Engineer: The target is a molluscan nuclear receptor domain-containing protein, with the sequence MATDIVTAERPVNCKKSDAVCLVCGDRASGKHYGVLSCDGCRGFFKRSIRRNLDYVCKESGACVVDIARRNQCQACRFRKCLDMKMNKDGE

The starting binder is a nanobody: QVQLVESGGGLVQAEGSLRLSCLVSGDISSFFSLGWYRQAPGKQREFVARILPHDYINYADSVRGRFTISKDNSKKTLYLQMGSLQPEDTAVYYCRLIDSGPYWGQGTQVTVSS

Computed backbone of the complex, before any changes:
């Protein structure tokens, strides 16, 4: 049954699966590099900065980054990681 | 269209210093990432340093602690301050606009004598 009053802004316990990745909207596994993120975006950001990987956007720098499309443009995914303030000094 | 022009290269003795500059011109409204790369004779071009959005900076391990990347947005200029130079730093250094396409400068030669 749809009951909107139970899951909204109540300070009660949140389901662990309710946390969403600020980069792509997938289920977040926790805070990584200072930002609530999924394991996929965690690993992607880690590789990007550890290996100093460069990405080129084939479009106009505004590709959609969501679960279905996050692997279609690595440049825009990395850009969104940075826009959400992921950085290696964040805990 | 974007143009990148490097300058500041030259001949310097080991342990010396040089400052490279890269003037960025043209329509850059969608770019946010600038970097330095280098290519020694007979080797592939390699990453040196980059500035990413929100001034996040990466260095190659071989230059960390010796080189400093910076930029001046009002002058549209990217800098590479190179210190403690060694003969293995000898290369053509290239400036690159990274994430809006593979825009490269023509390169500036850095030669470090022992």
């Amino acid at each position: 049954m749809a009951t909107d009053i139970v899951t909204a802004e109540r300070p009660v316990n949140c389901k662990k699966s309710d946390a969403v990745c600020l980069v792509c909207g997938d289920r977040a596994s926790g805070k990584h590099y200072g930002v609530l993120s999924c394991d996929g975006c965690r690993g992607f950001f880690k590789r990007s900065i550890r290996r100093n990987l460069d990405y080129v956007c084939k479009e106009s720098g505004a590709c959609v980054v969501d679960i279905a499309r996050r692997n279609q443009c690595q440049a825009c995914r990395f850009r969104k990681c940075l826009d959400m303030k992921m950085n290696k000094d964040g805990e | 269209q974007v143009q990148l022009v490097e300058s500041g290269g030259g001949l310097v003795q080991a342990e010396g210093s040089l400052r490279l500059s890269c003037l960025v011109s043209g329509d850059i409204s969608s770019f946010f990432s600038l970097g330095w790369y280098r290519q020694a004779p007979g080797k592939q071009r390699e990453f040196v340093a980059r500035i990413l959005p929100h001034d996040y900076i990466n260095y190659a391990d071989s230059v960390r602690g010796r080189f400093t990347i910076s930029k001046d947005n009002s002058k549209k200029t990217l800098y590479l301050q190179m210190g403690s130079l060694q003969p293995e730093d000898t290369a053509v250094y290239y400036c690159r606009l990274i994430d809006s396409g593979p825009y490269w400068g023509q390169g500036t030669q850095v030669t470090v004598s022992s």

Where is the site?

Analyst: It spans the target's helical stretches around F45–I49 and A75–D83, plus loops at N52–G61 and K85–K88. Numbering is sequential along each chain, with no antibody scheme. All structures and binding outcomes here are computed, not measured. The starting nanobody has no reliable pose, so its residues have no assignable contacts.

Engineer: What does G101F do in the binder's CDR3?

Analyst: The calculation disfavors it. Replacing flexible glycine with an aromatic ring leaves the pose uncertain.

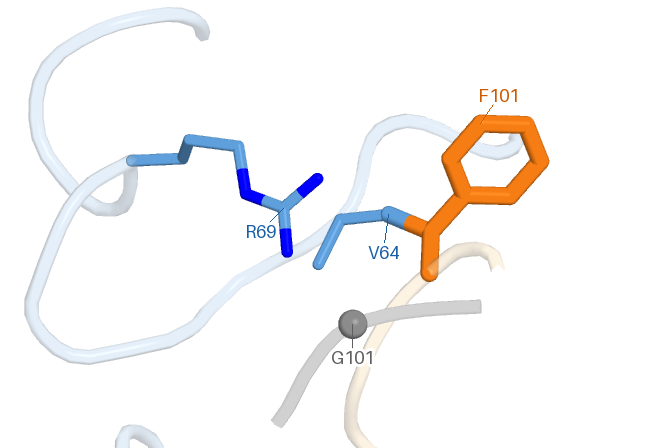
G101F near target V64 and R69, with the old side chain gray, the new one orange and target residues blue. In every panel, a dashed line is a polar contact in that particular model; the text follows the consensus of the predictions, so the two can differ.

Engineer: And P53W/Y56V, in CDR2?

Analyst: That pair is disfavored relative to the start. It adds one ring and removes another without settling the pose.

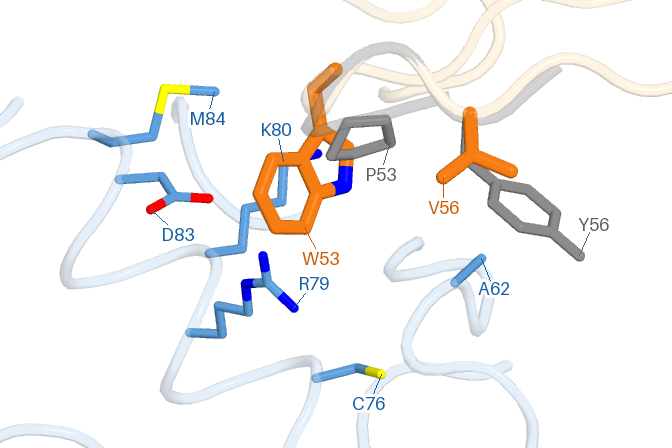
P53W/Y56V near target C76, R79 and D83.

Engineer: F32Y/L52V adds a hydroxyl in CDR1 and shortens a CDR2 side chain. How does it fare?

Analyst: It is disfavored, with no dependable contacts to explain why.

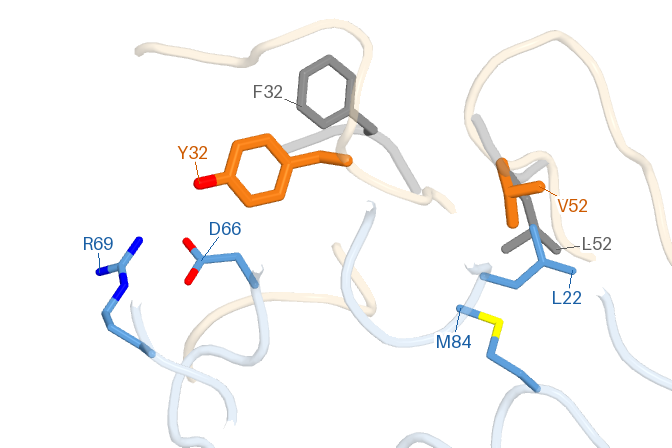
F32Y/L52V near target L22, D66, R69 and M84.

Engineer: What about H54Y/R96N, spanning CDR2 and CDR3?

Analyst: The calculation prefers the start. The binder gains a larger ring and loses a positive charge, but its placement stays unclear.

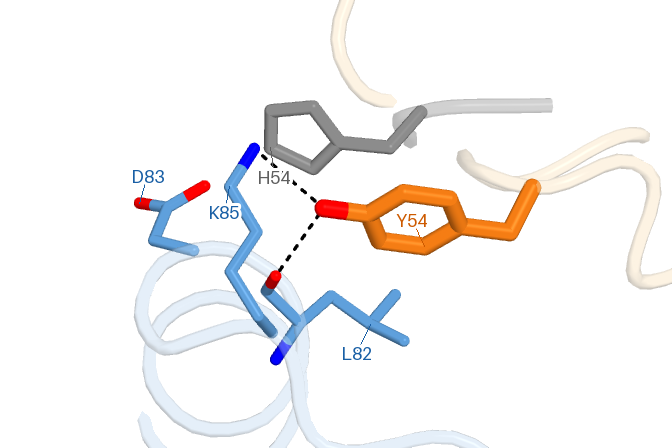
H54Y near target L82, D83 and K85.

Engineer: Y56S/R96K/I98K shrinks a CDR2 residue and puts lysines in CDR3. What happens?

Analyst: This more polar combination is disfavored, and no clear interface forms.

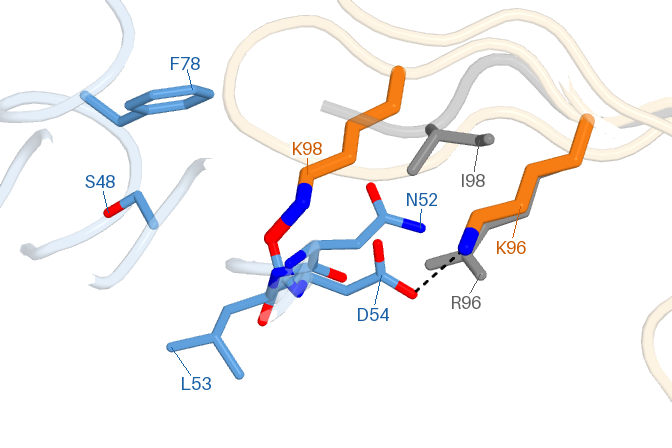
R96K/I98K near target N52, D54 and F78.

Engineer: How about neutral polar residues in CDR2, with R50S/Y56Q?

Analyst: They are disfavored too. Without a trustworthy pose, I can't separate their effects.

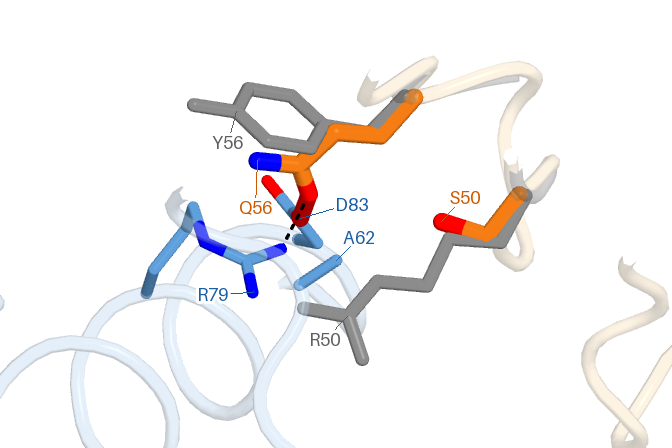
R50S/Y56Q near target A62, R79 and D83.

Engineer: And I98F alone, in CDR3?

Analyst: The calculation disfavors it. The larger hydrophobic side chain finds no definite partner.

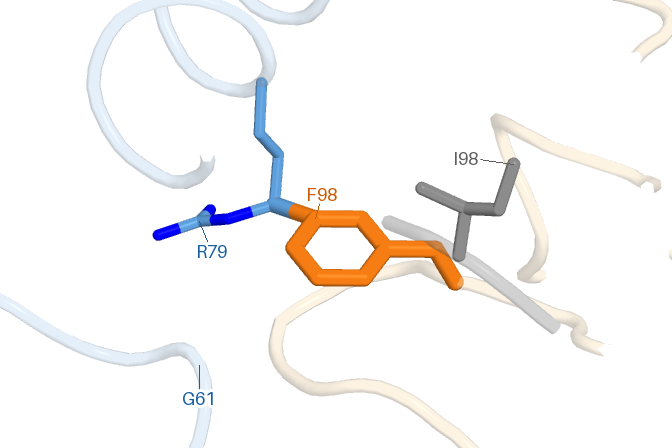
I98F near target G61 and R79.

Engineer: What comes of L52M/H54K in CDR2?

Analyst: The start is still favored. These long, flexible side chains leave the pose unresolved.

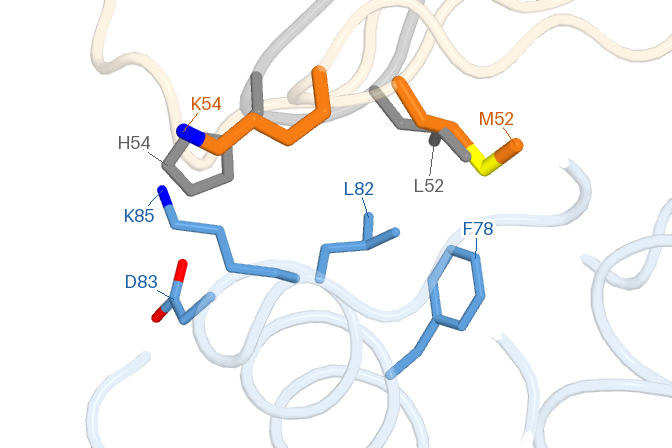
L52M/H54K near target F78, L82, D83 and K85.

Engineer: R50L trades a CDR2 charge for a hydrophobic group. What is the result?

Analyst: It is disfavored, though the model is too unsure of the pose to offer a reason.

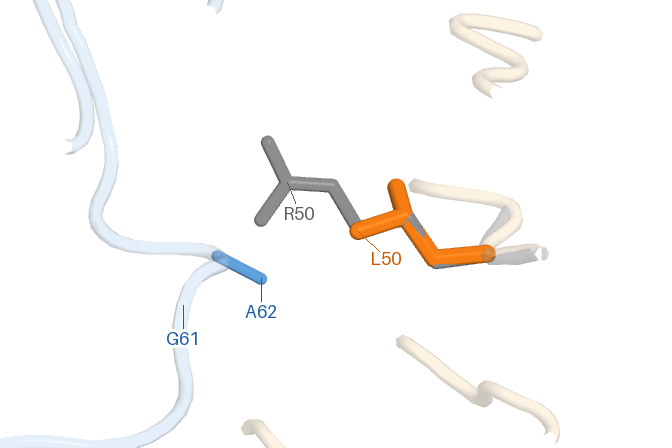
R50L near target G61 and A62.

Engineer: What about R50Q/I98S/G101S, across CDR2 and CDR3?

Analyst: These neutral polar replacements are disfavored as a group, and the placement remains doubtful.

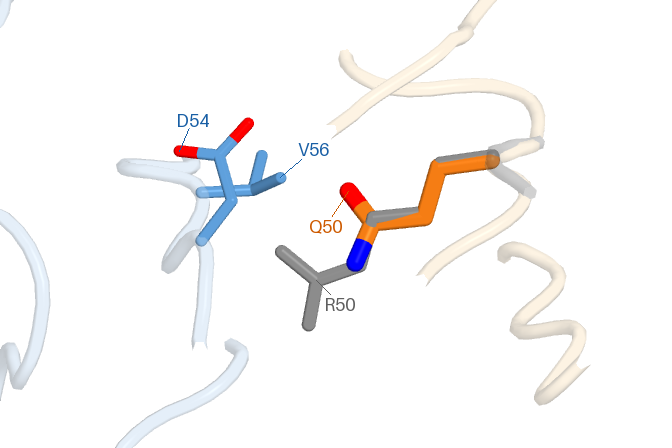
R50Q near target D54 and V56.

Engineer: And L52G/D99H/G101V, in the same loops?

Analyst: The calculation disfavors that step as well, with no reliable contacts to interpret. The start remains the best design so far.

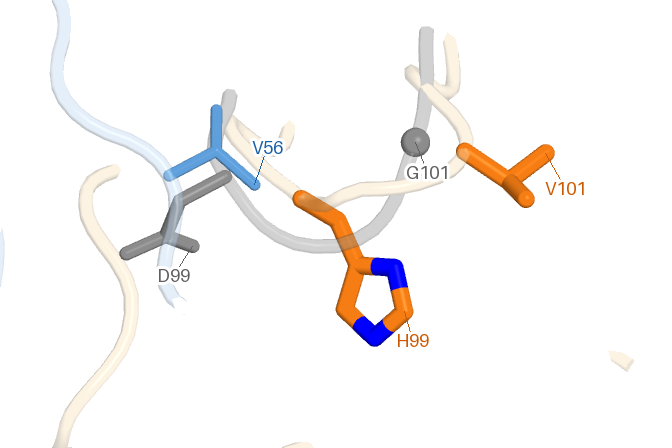
D99H/G101V near target V56.

Engineer: F32L/I98V/S100R trims hydrophobic residues in CDR1 and CDR3 and adds an arginine to CDR3. How does it fare?

Analyst: It is strongly favored and becomes the best design so far, now with a well-defined pose. Binder L32 rests against target A75 and R79. Binder R100 lies against target S60 and hydrogen-bonds to its backbone, while binder V98 only grazes target D54, Y55 and V56. Leucine may fit the helix surface better than a rigid ring, and arginine can reach farther than serine. The mutations arrive together, though, so none can take the credit alone.

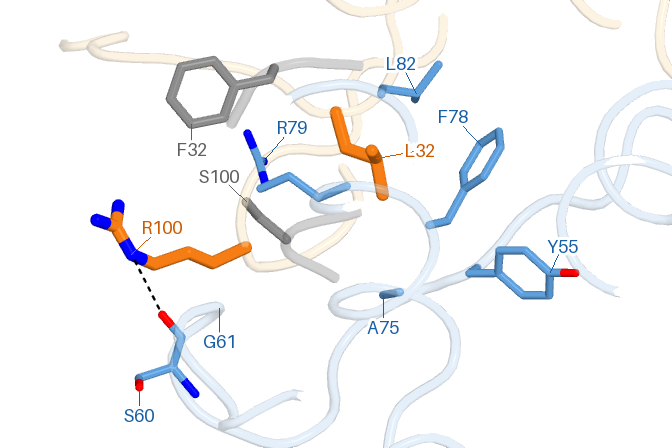
F32L/S100R near target S60, G61, A75 and R79.

Engineer: From there, what does S30T/L52E/D99E do? Binder S30 in CDR1 brushes target R79, L52 in CDR2 sits against target F78 and L82, and D99 in CDR3 forms a salt bridge with R79.

Analyst: The calculation strongly disfavors it, so the mutations are dropped. The pose becomes uncertain again. Placing a charged glutamate against hydrophobic F78 and L82 is a plausible cause, and lengthening the acid at binder position 99 could upset the salt bridge. This step doesn't distinguish those possibilities or clear S30T.

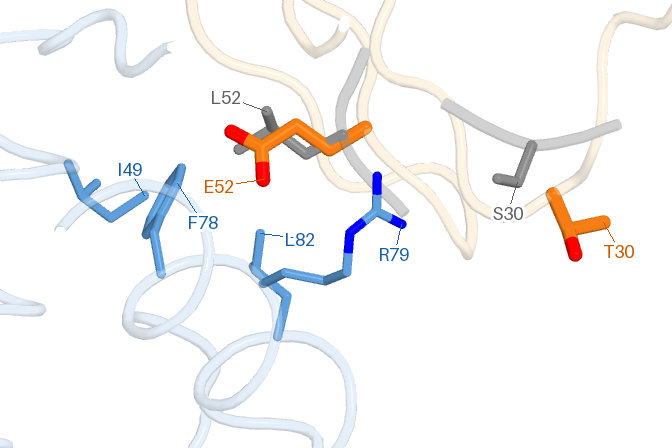
S30T/L52E near target F78, R79 and L82.

Engineer: What about P53L? That CDR2 proline touches target L82.

Analyst: The calculation is essentially indifferent, and the best design so far keeps proline. Leucine contacts both target R79 and L82. Elsewhere, binder H54 loses contact with target K85 and binder Y56 with target F45, while binder R64 leaves the like charge of target K88. These gains and losses may simply cancel.

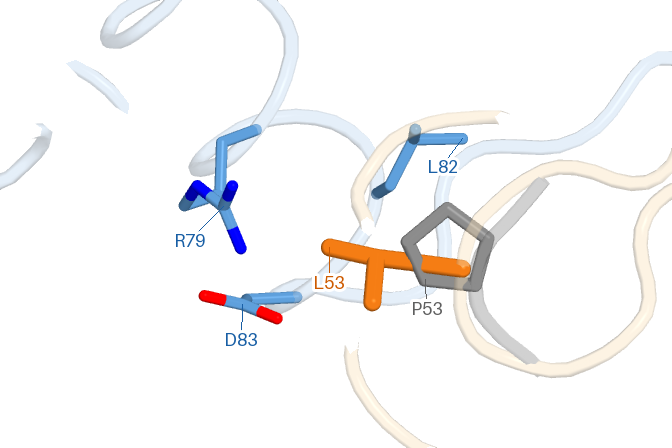
P53L near target R79, L82 and D83.

Engineer: And P102D? This proline, in CDR3, lies against target V56.

Analyst: It is favored by the calculation and carried forward. Aspartate still touches V56, and the new contacts appear elsewhere. Binder S33 hydrogen-bonds to target D54, binder R50 forms a salt bridge with the same acid, and binder V98 settles against V56. Removing proline's backbone constraint may let the binder seat better on this loop. Nothing shows that the new negative charge is itself useful.

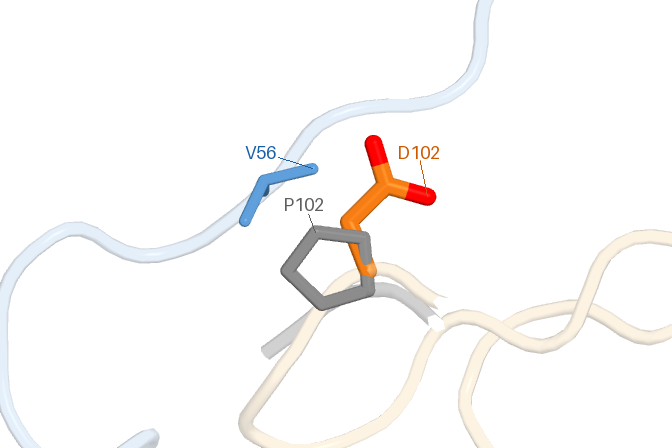
P102D near target V56.

Engineer: What does F31I/P53L do on that background? Binder F31 in CDR1 skims target R79, and P53 still touches target L82.

Analyst: The calculation favors the pair, making this the best design so far. Binder I31 has no consistent target contact, while L53 covers target R79 and L82. Binder H54 shifts from target K85 to rest on L82 and hydrogen-bond with D83. Binder V98 gains contact with target D54, and binder Y56 stops packing against target K88.

A closer fit of CDR2 along the helix may explain the gain. But P53L alone made little difference before P102D, and F31I is never tried alone, so the benefit belongs to the pair in this setting.

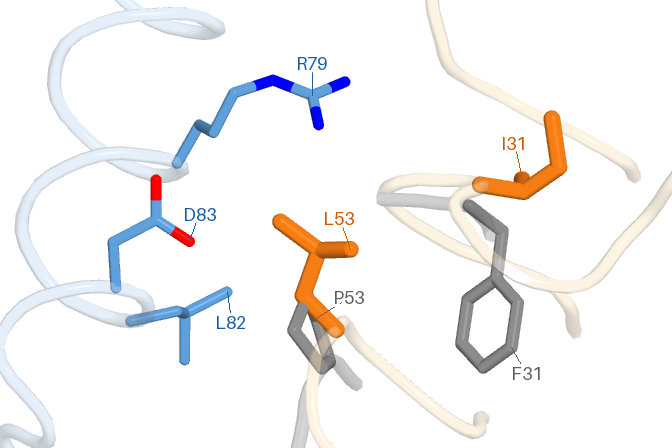
F31I/P53L near target R79, L82 and D83.

Engineer: What about V98S/D99Y/R100N in CDR3? Binder V98 lies along target D54, Y55 and V56. D99 has a backbone-to-backbone hydrogen bond with target C57 and the salt bridge with R79, and R100 touches target S60 and G61.

Analyst: That step is disfavored and isn't kept. Binder Y99 retains the C57 bond, spreads over target C57, G61, A75, C76 and R79, and hydrogen-bonds to the G61 backbone. Binder N100 touches target S60 and bonds to its backbone, and binder L32 gains target F78. However, the salt bridge is gone, and binder S98 hardly reaches the loop that valine covered. Those losses probably outweigh the added contacts, although their separate costs are unknown.

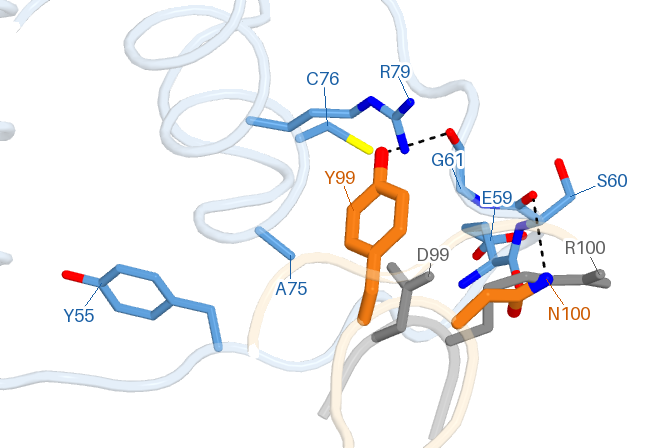
D99Y/R100N near target S60, G61, A75, C76 and R79.

Engineer: And L32V, where the CDR1 leucine rests against target A75 and R79?

Analyst: It is strongly disfavored by the calculation, so leucine stays. Valine keeps R79 but no longer reaches A75. CDR2 shifts as well: binder L53 picks up target D83, and binder H54 exchanges its L82 packing and D83 hydrogen bond for contact with K85 and a bond to the L82 backbone. Binder Y56 loses target F45. Leucine's reach seems to help position the wider interface, which would explain such a large effect from a small mutation.

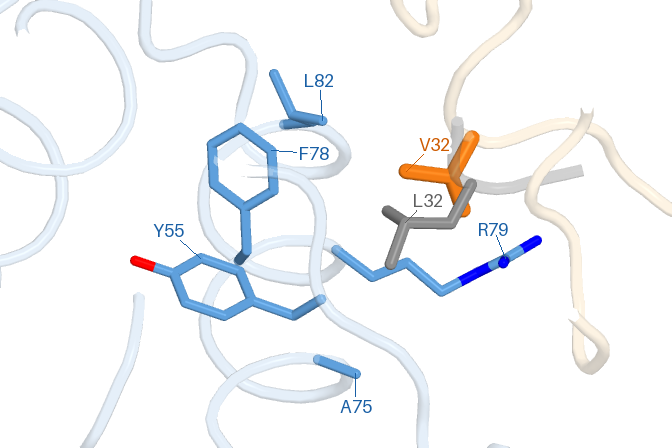
L32V near target A75, F78, R79 and L82.

Engineer: Which design is best overall?

Analyst: The one carrying F31I/F32L/P53L/I98V/S100R/P102D. The calculation strongly favors it over the start, and its predicted interface is well defined. Its sequence is QVQLVESGGGLVQAEGSLRLSCLVSGDISSILSLGWYRQAPGKQREFVARILLHDYINYADSVRGRFTISKDNSKKTLYLQMGSLQPEDTAVYYCRLVDRGDYWGQGTQVTVSS

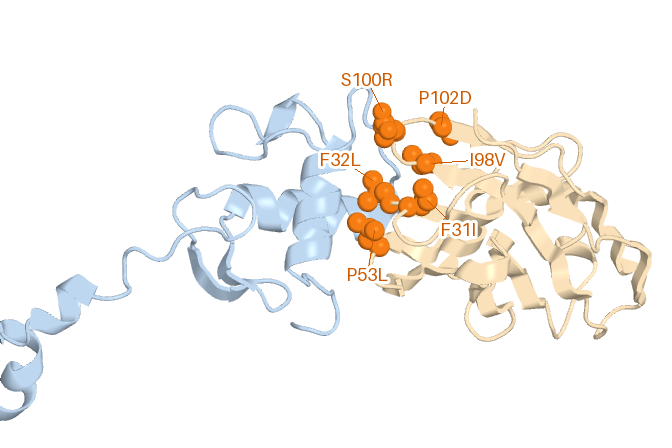
The final complex, with the target pale blue, the binder pale orange and side chains that differ from the start shown as orange spheres.

Engineer: So what does this target want from a binder?

Analyst: The predictions favor hydrophobic side chains along the target's A75–L82 helix. Binder L32 covers A75 and R79, L52 covers F78 and L82, and L53 covers R79 and L82. Position 32 has the clearest evidence, with leucine well ahead of valine. Nearby, binder H54 hydrogen-bonds to target D83, and the ring of binder Y56 lies against target F45, I49, L82 and N87.

They also favor a design with complementary charges. Binder R50 and R96 form salt bridges with target D54, which takes hydrogen bonds from binder S33 and framework Y37 too, while binder D99 pairs with target R79. Along the target's D54–G61 loop, the preferred CDR3 has a compact hydrophobic residue at 98, a backbone bond from 99 to target C57, a long side chain at 100, and aspartate instead of proline at 102. Many of these roles are inferred from contacts, without a mutation that isolates them.

The predictions argue against shortening binder L32 and, less directly, against putting a charge at 52 or giving up the salt bridge at 99 for a broader patch of contacts.